Side-chain changes in a minibinder against a biotin-binding protein

This site on a biotin-binding protein from Alphaproteobacteria mixes greasy leucines and valines with hydroxyl groups and many carboxylates. The chemical problem is that covering such a surface removes water from polar and nonpolar groups alike. The structures and effects described here come from a computational model and, though plausible, have not been verified by experiment.

Target sequence: MTDIMIPNLGNEISEAEITEWLVGIGEEVEEGDVVLLISTTKTALEIEAPVSGKISQINFSEGDLVQIGDVVGQIE

Starting binder: SNNAADNDTPIQRVQRVQILTRATRTQARSGRADFARRLLERLRGALGRASEEISRATADRIVRELEELIDREAALAQ

This is the structural model for those sequences.
């Protein structure tokens, strides 16, 4: 079981808004797949799957605010 | 709608198109046609939201080229 986490977002930026989940619970993903789009005040960013496996958990909805280090989902 | 995509700046709208274009192309080249087609649908939405930044002609070309890539790679994977 591996956490999907919000990474360091750049200088002086500690929060982002979830814009779009590209995968759902139960879906198989490969390491490096883009699974989530987020936005900061300055840029749009993608979050990639850190490992291959199946999405087992999604903890935040589109529109939610998240911080660096938040666990937004899990892969098993 | 108040989701973050509706609040994008012009720069963010273009960035989202670029991210989805790259992601679609990557999945198409890997032969993962179902995922690539879902990403393409998200890209169509992003292109629609970026209509002031990206011309309709350019948007249509991007979609057509990716559709052709997805179809070609799906055929090779079968």
């Amino acid at each position: 079981m591996t956490d999907i986490m919000i990474p360091n977002l750049g200088n002086e930026i500690s929060e982002a808004e979830i814009t779009e989940w590209l995968v759902g619970i139960g879906e198989e993903v490969e390491e490096g797949d883009v699974v989530l789009l987020i936005s900061t005040t300055k840029t749009a960013l993608e979050i990639e799957a850190p490992v291959s496996g199946k999405i087992s958990q999604i903890n935040f909805s589109e529109g939610d605010l998240v911080q660096i280090g938040d666990v937004v989902g899990q892969i098993e | 709608s108040n989701n973050a995509a509706d609040n994008d700046t012009p720069i963010q709208r273009v960035q989202r198109v670029q991210i989805l274009t790259r992601a679609t192309r990557t999945q198409a080249r890997s032969g993962r046609a179902d995922f690539a087609r879902r990403l393409l649908e998200r890209l169509r939405g992003a292109l629609g939201r970026a209509s002031e930044e990206i011309s309709r002609a350019t948007a249509d070309r991007i979609v057509r080229e990716l559709e052709e890539l997805i179809d070609r790679e799906a055929a090779l994977a079968q």

Each mutant is made from the running best, initially the starting binder, and compared with it. Residues belong to the binder unless marked as the target's.

The first mutant combines A4K and R32N, both in loops. Ala4 rests on target Glu17 and Thr19, while Arg32 forms salt bridges with target Glu30 and Asp33. The pair is predicted to diminish binding sharply, leaving no reliable placement for the binder. Crowding by lysine or lost charge pairing could each be responsible.

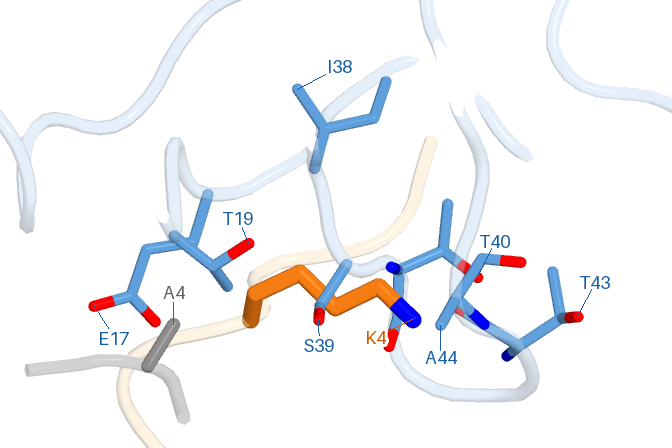
A4K overlaid on the earlier pose, with the old side chain gray, the new one orange and target residues, including Glu17 and Thr19, blue. Dashes in these pictures mark polar contacts in a single prediction; a bond that most other predictions lack is treated as absent in the text.

R38K alters a helix 2 arginine that pairs with target Glu27. The calculation strongly disfavors it and cannot settle on a complex. Since the charge is retained, arginine's reach or its forked hydrogen-bonding group probably matters.

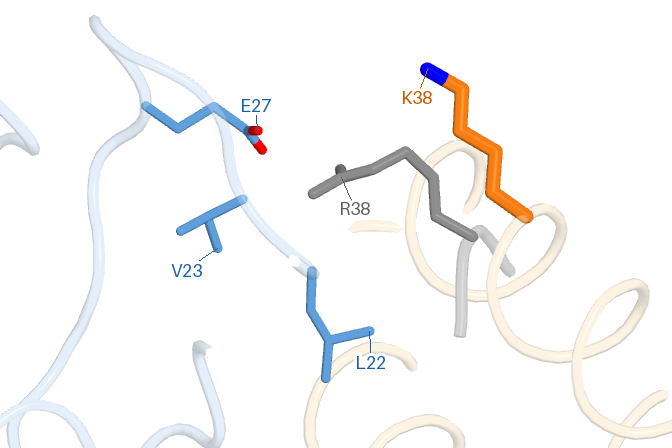
R38K with target Leu22, Val23 and Glu27.

I19W replaces a helix 1 isoleucine lying against the target strand of Ala44, Leu45 and Glu46. The modelled interface deteriorates badly, and the docking becomes uncertain. An indole may be too bulky for this space.

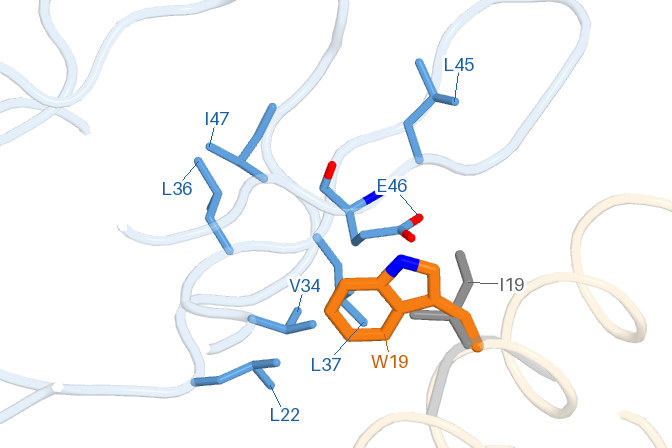
I19W on the earlier pose, near target Leu37, Leu45 and Glu46.

R22E reverses the charge of Arg22, the helix 1 partner of target Glu46. Predicted binding falls steeply, with no dependable pose. Repulsion between the two carboxylates is the likely cause.

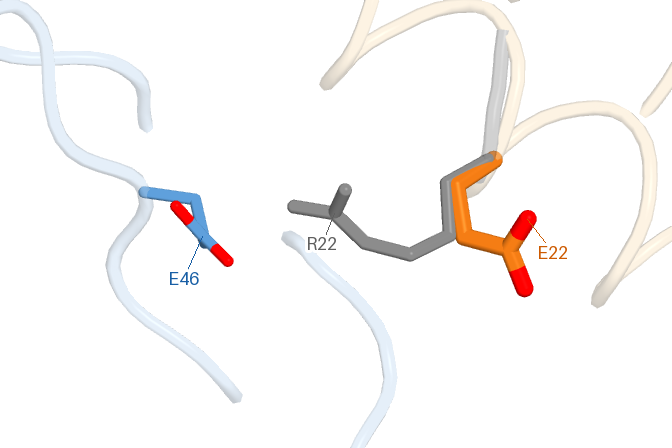
R22E on the earlier pose, with target Glu46.

R16L comes together with R38H. Arg16, in helix 1, hydrogen-bonds to target Thr19 and Ser39 and leans on target Leu37; Arg38 pairs with target Glu27. This mutant is heavily disfavored by the calculation and has no clear binding mode. Given R38K, losing Arg38 may suffice, so the effect of Leu16 is unknown.

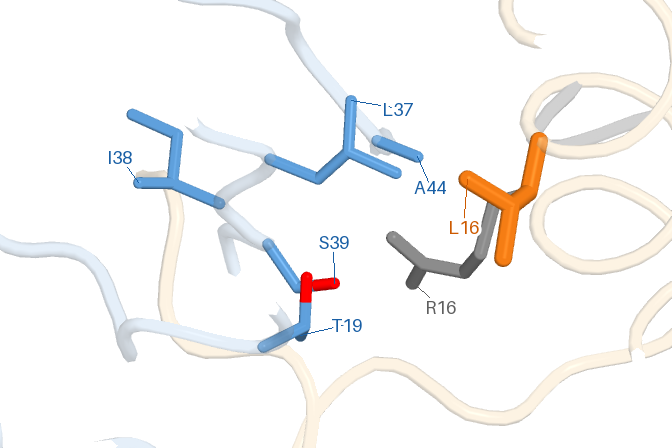
R16L on the earlier pose, near target Thr19, Leu37 and Ser39.

Q12M changes a helix 1 glutamine that hydrogen-bonds to the backbone of target Thr40 and touches target Thr43. It is predicted to diminish binding greatly, and the binder's position is unresolved. Methionine is similar in length, which points to the missing amide.

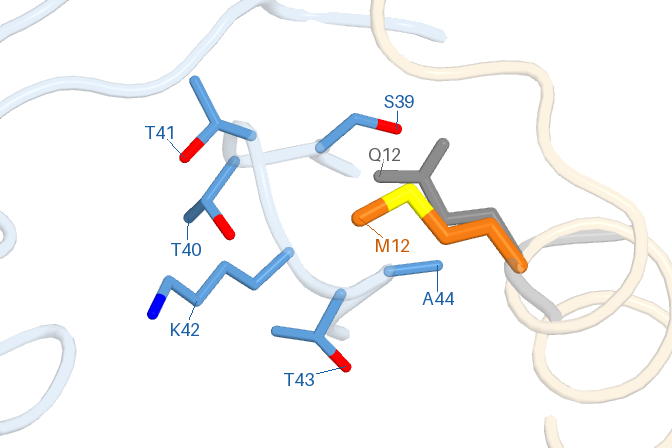
Q12M on the earlier pose, near target Thr40 and Thr43.

A5H and R22H put histidines in place of Ala5, a loop residue without lasting target contact, and Arg22, which pairs with target Glu46. The modelled interface deteriorates severely and loses its defined arrangement. Short, mostly neutral histidine probably cannot sustain the salt bridge, though A5H may contribute.

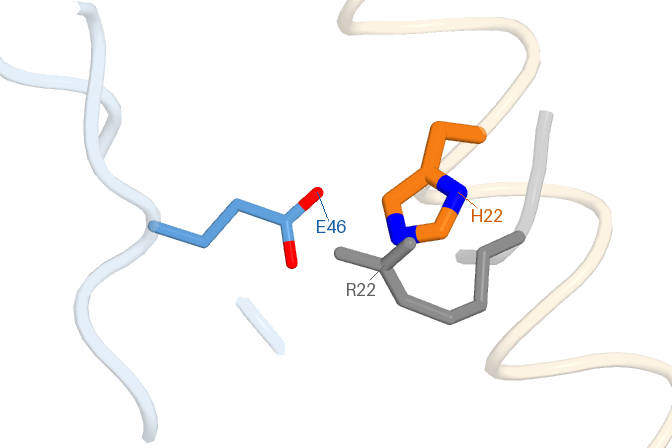
R22H with target Glu46.

D8L swaps a loop aspartate that only grazes target Ser39. The modelled interface improves, and this mutant becomes the running best. Leu8 lightly brushes target Thr19 and Ser39. Arg16 leaves those two residues for a salt bridge with target Glu20, and Ile19 gains contact with target Leu37. The benefit may come from this rearrangement or from removing a negative charge near an acidic surface.

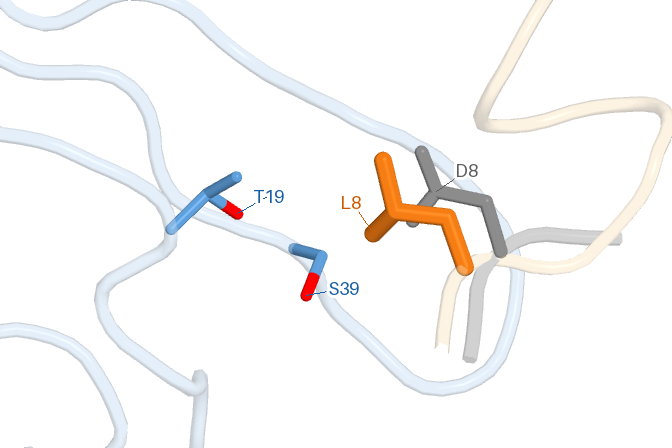
D8L with target Thr19 and Ser39.

L20D substitutes aspartate for a helix 1 leucine nestled against target Leu22 and Leu37. The calculation disfavors it by a wide margin and finds no convincing complex. Burying a carboxylate among leucines is presumably costly.

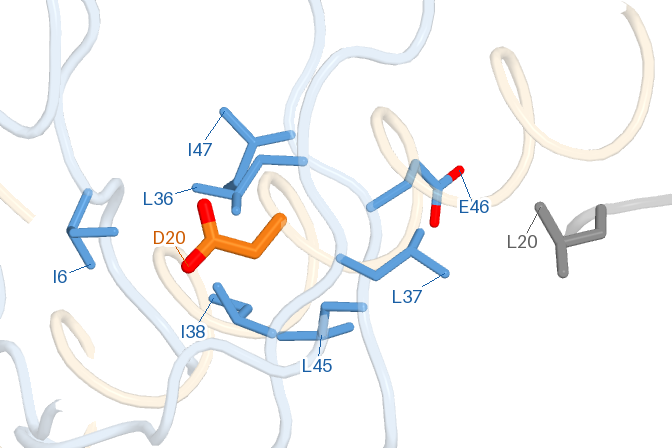
L20D on the earlier pose, near target Leu36, Leu37 and Leu45.

Q12F returns to the glutamine that bonds to the backbone of target Thr40. Binding is predicted to diminish drastically, with no trustworthy placement. Like methionine, phenylalanine cannot supply that hydrogen bond, a plausible common cause.

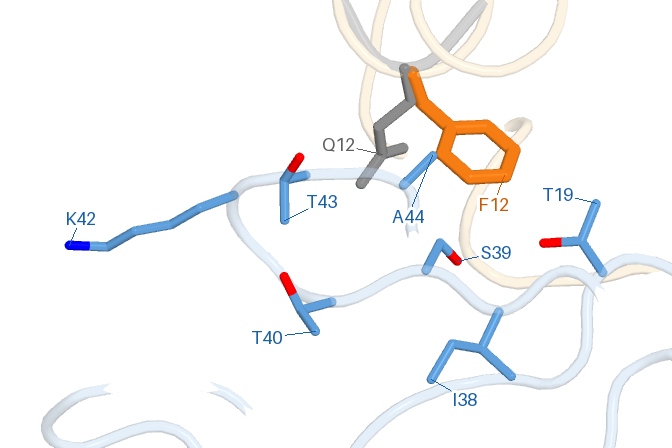
Q12F on the earlier pose, near target Thr40, Lys42 and Thr43.

I19Y replaces Ile19, which now touches target Leu37 as well as target Ala44, Leu45 and Glu46. The modelled interface deteriorates greatly and becomes ill defined. Taken with I19W, this suggests too little room for a large aromatic ring.

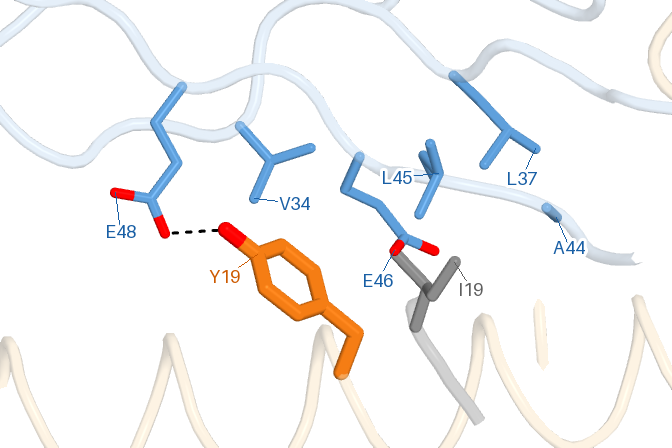
I19Y with target Leu37, Ala44, Leu45 and Glu46.

N2Y accompanies A23G. The loop residue Asn2 hydrogen-bonds to the backbone of target Thr19, and Ala23 in helix 1 sits on target Val34. The pair is strongly disfavored by the calculation, which yields no secure pose. Glycine may loosen the helix and its packing, or tyrosine may disrupt the backbone contact.

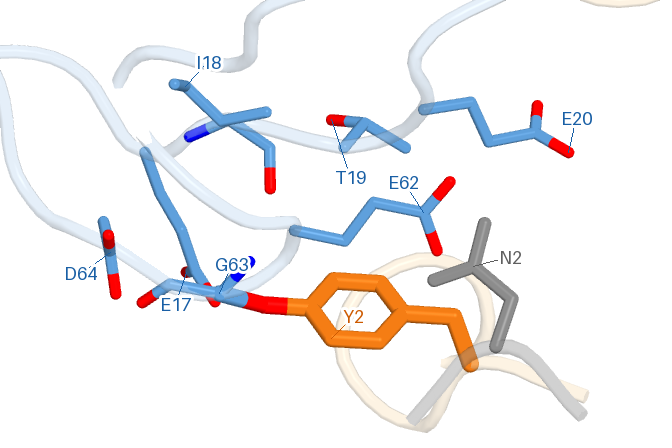
N2Y with target Thr19, Glu20 and Glu62.

Q27M exchanges a helix 1 glutamine that hydrogen-bonds to target Asp33. It is predicted to diminish binding. Methionine still lies against that aspartate, perhaps screening the carboxylate from water while offering no polar partner.

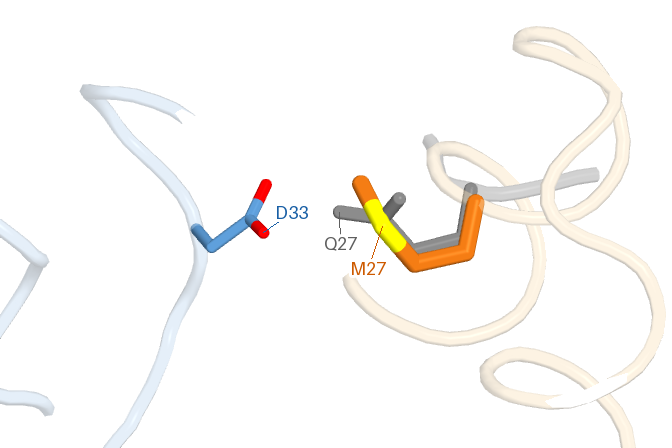
Q27M with target Asp33.

R42G removes a helix 2 side chain that pairs with target Glu20, bonds to the backbone of target Trp21 and covers target Leu22. Predicted binding drops sharply, and no reliable complex emerges. Glycine can replace none of these side-chain interactions and may also destabilize the helix.

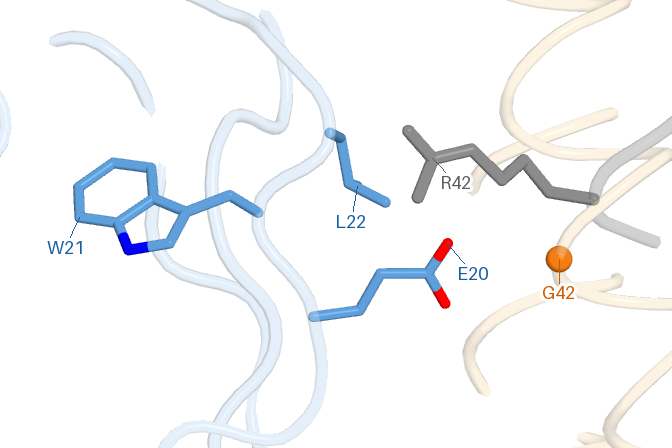
R42G with target Glu20, Trp21 and Leu22.

S30K lengthens a helix 1 residue that has no persistent contact with the target. It is predicted to boost binding and joins D8L in the running best. Lys30 forms salt bridges with target Glu30 and Asp33, and Arg32 gains a hydrogen bond to the backbone of target Glu28. A long cation seems to suit this acidic loop.

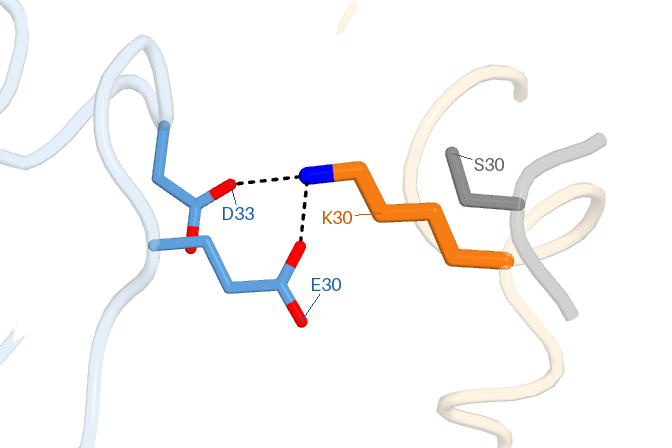
S30K with target Glu30 and Asp33.

R16V and Q27A shorten two helix 1 residues. Arg16 pairs with target Glu20 and touches target Leu37, while Gln27 bonds to target Asp33. The calculation favors the combination, and both mutations enter the running best. Val16 only skims target Leu37 and Ala44, and Ala27 makes no steady contact. Leu8, Phe35 and Arg42 settle against target Thr19, Asp33 and Glu20, respectively. Meanwhile Lys30 loses target Asp33, Arg32 loses target Glu28 and Phe35 leaves target Val23. Smaller side chains may let the binder seat differently, but neither mutation can be credited alone.

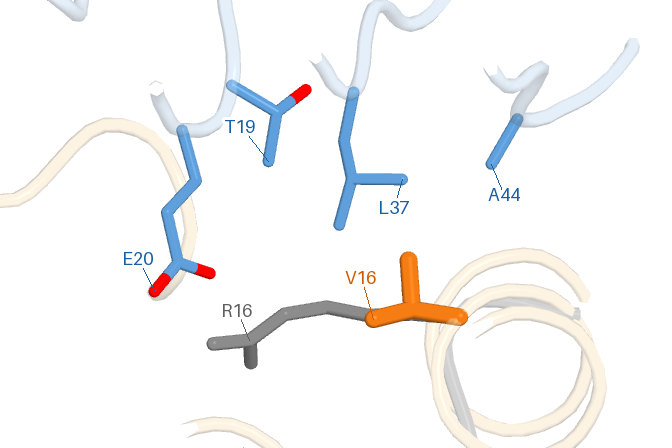
R16V with target Thr19, Glu20, Leu37 and Ala44.

F35V trims the helix 2 phenylalanine resting on target Asp33. The modelled interface deteriorates severely. Valine keeps no stable contact with the target, probably because it is too short.

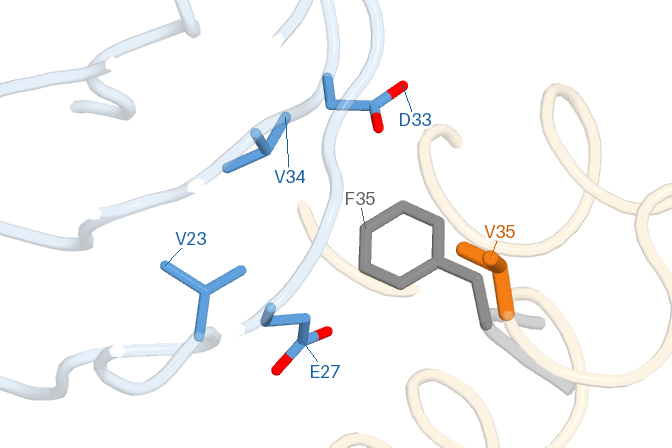
F35V with target Val23, Asp33 and Val34.

F35N puts an amide in place of the same ring beside target Asp33. The calculation disfavors it, though less than valine. Asn35 just reaches the aspartate, Ala4 gains contact with target Glu17, and Leu39 parts from target Leu22. Neither smaller residue appears to fill the ring's space.

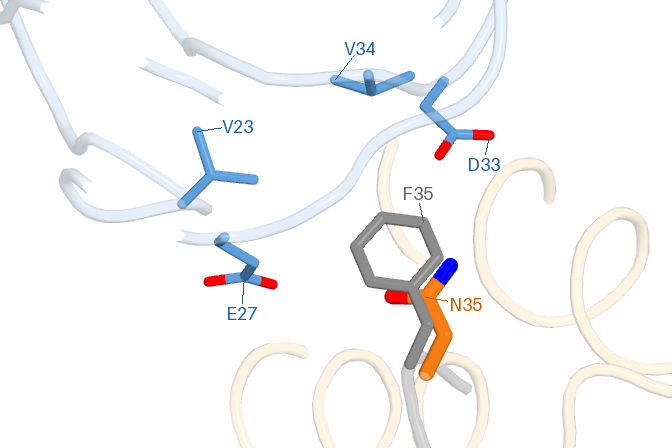
F35N with target Val23, Asp33 and Val34.

The best design overall carries D8L, R16V, Q27A and S30K. Its complex is modelled with confidence, and the calculation favors it greatly over the start.

Final sequence: SNNAADNLTPIQRVQVVQILTRATRTAARKGRADFARRLLERLRGALGRASEEISRATADRIVRELEELIDREAALAQ

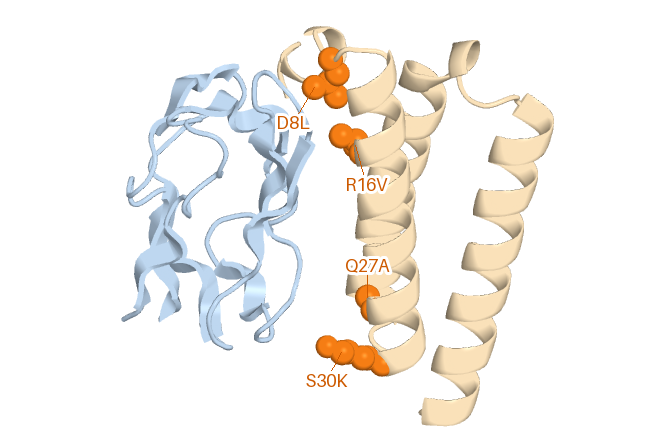
The final complex, with the target pale blue, the binder pale orange and side chains that differ from the start as orange spheres.

The predictions favor a compact nonpolar center: Ile19, Leu20, Ala23 and Leu39 over target Leu22, Val34, Leu37 and Leu45, with the Phe35 ring against target Asp33. Around it, they favor arginines facing acids: Arg22 with target Glu46, Arg32 with target Glu30 and Asp33, Arg38 with target Glu27, and Arg42 and Arg49 with target Glu20. The amides of Gln12 and Gln15 supply hydrogen bonds to target Thr40, Thr43 and Ala44.

On the binder, leucine at 8 and lysine at 30 are also favored, as are valine at 16 and alanine at 27 when introduced together. The predictions argue against large aromatics at 19, acids at 20 or 22, nonpolar replacements at 12, methionine at 27, smaller residues at 35, glycine at 42, and even the conservative change to lysine at 38.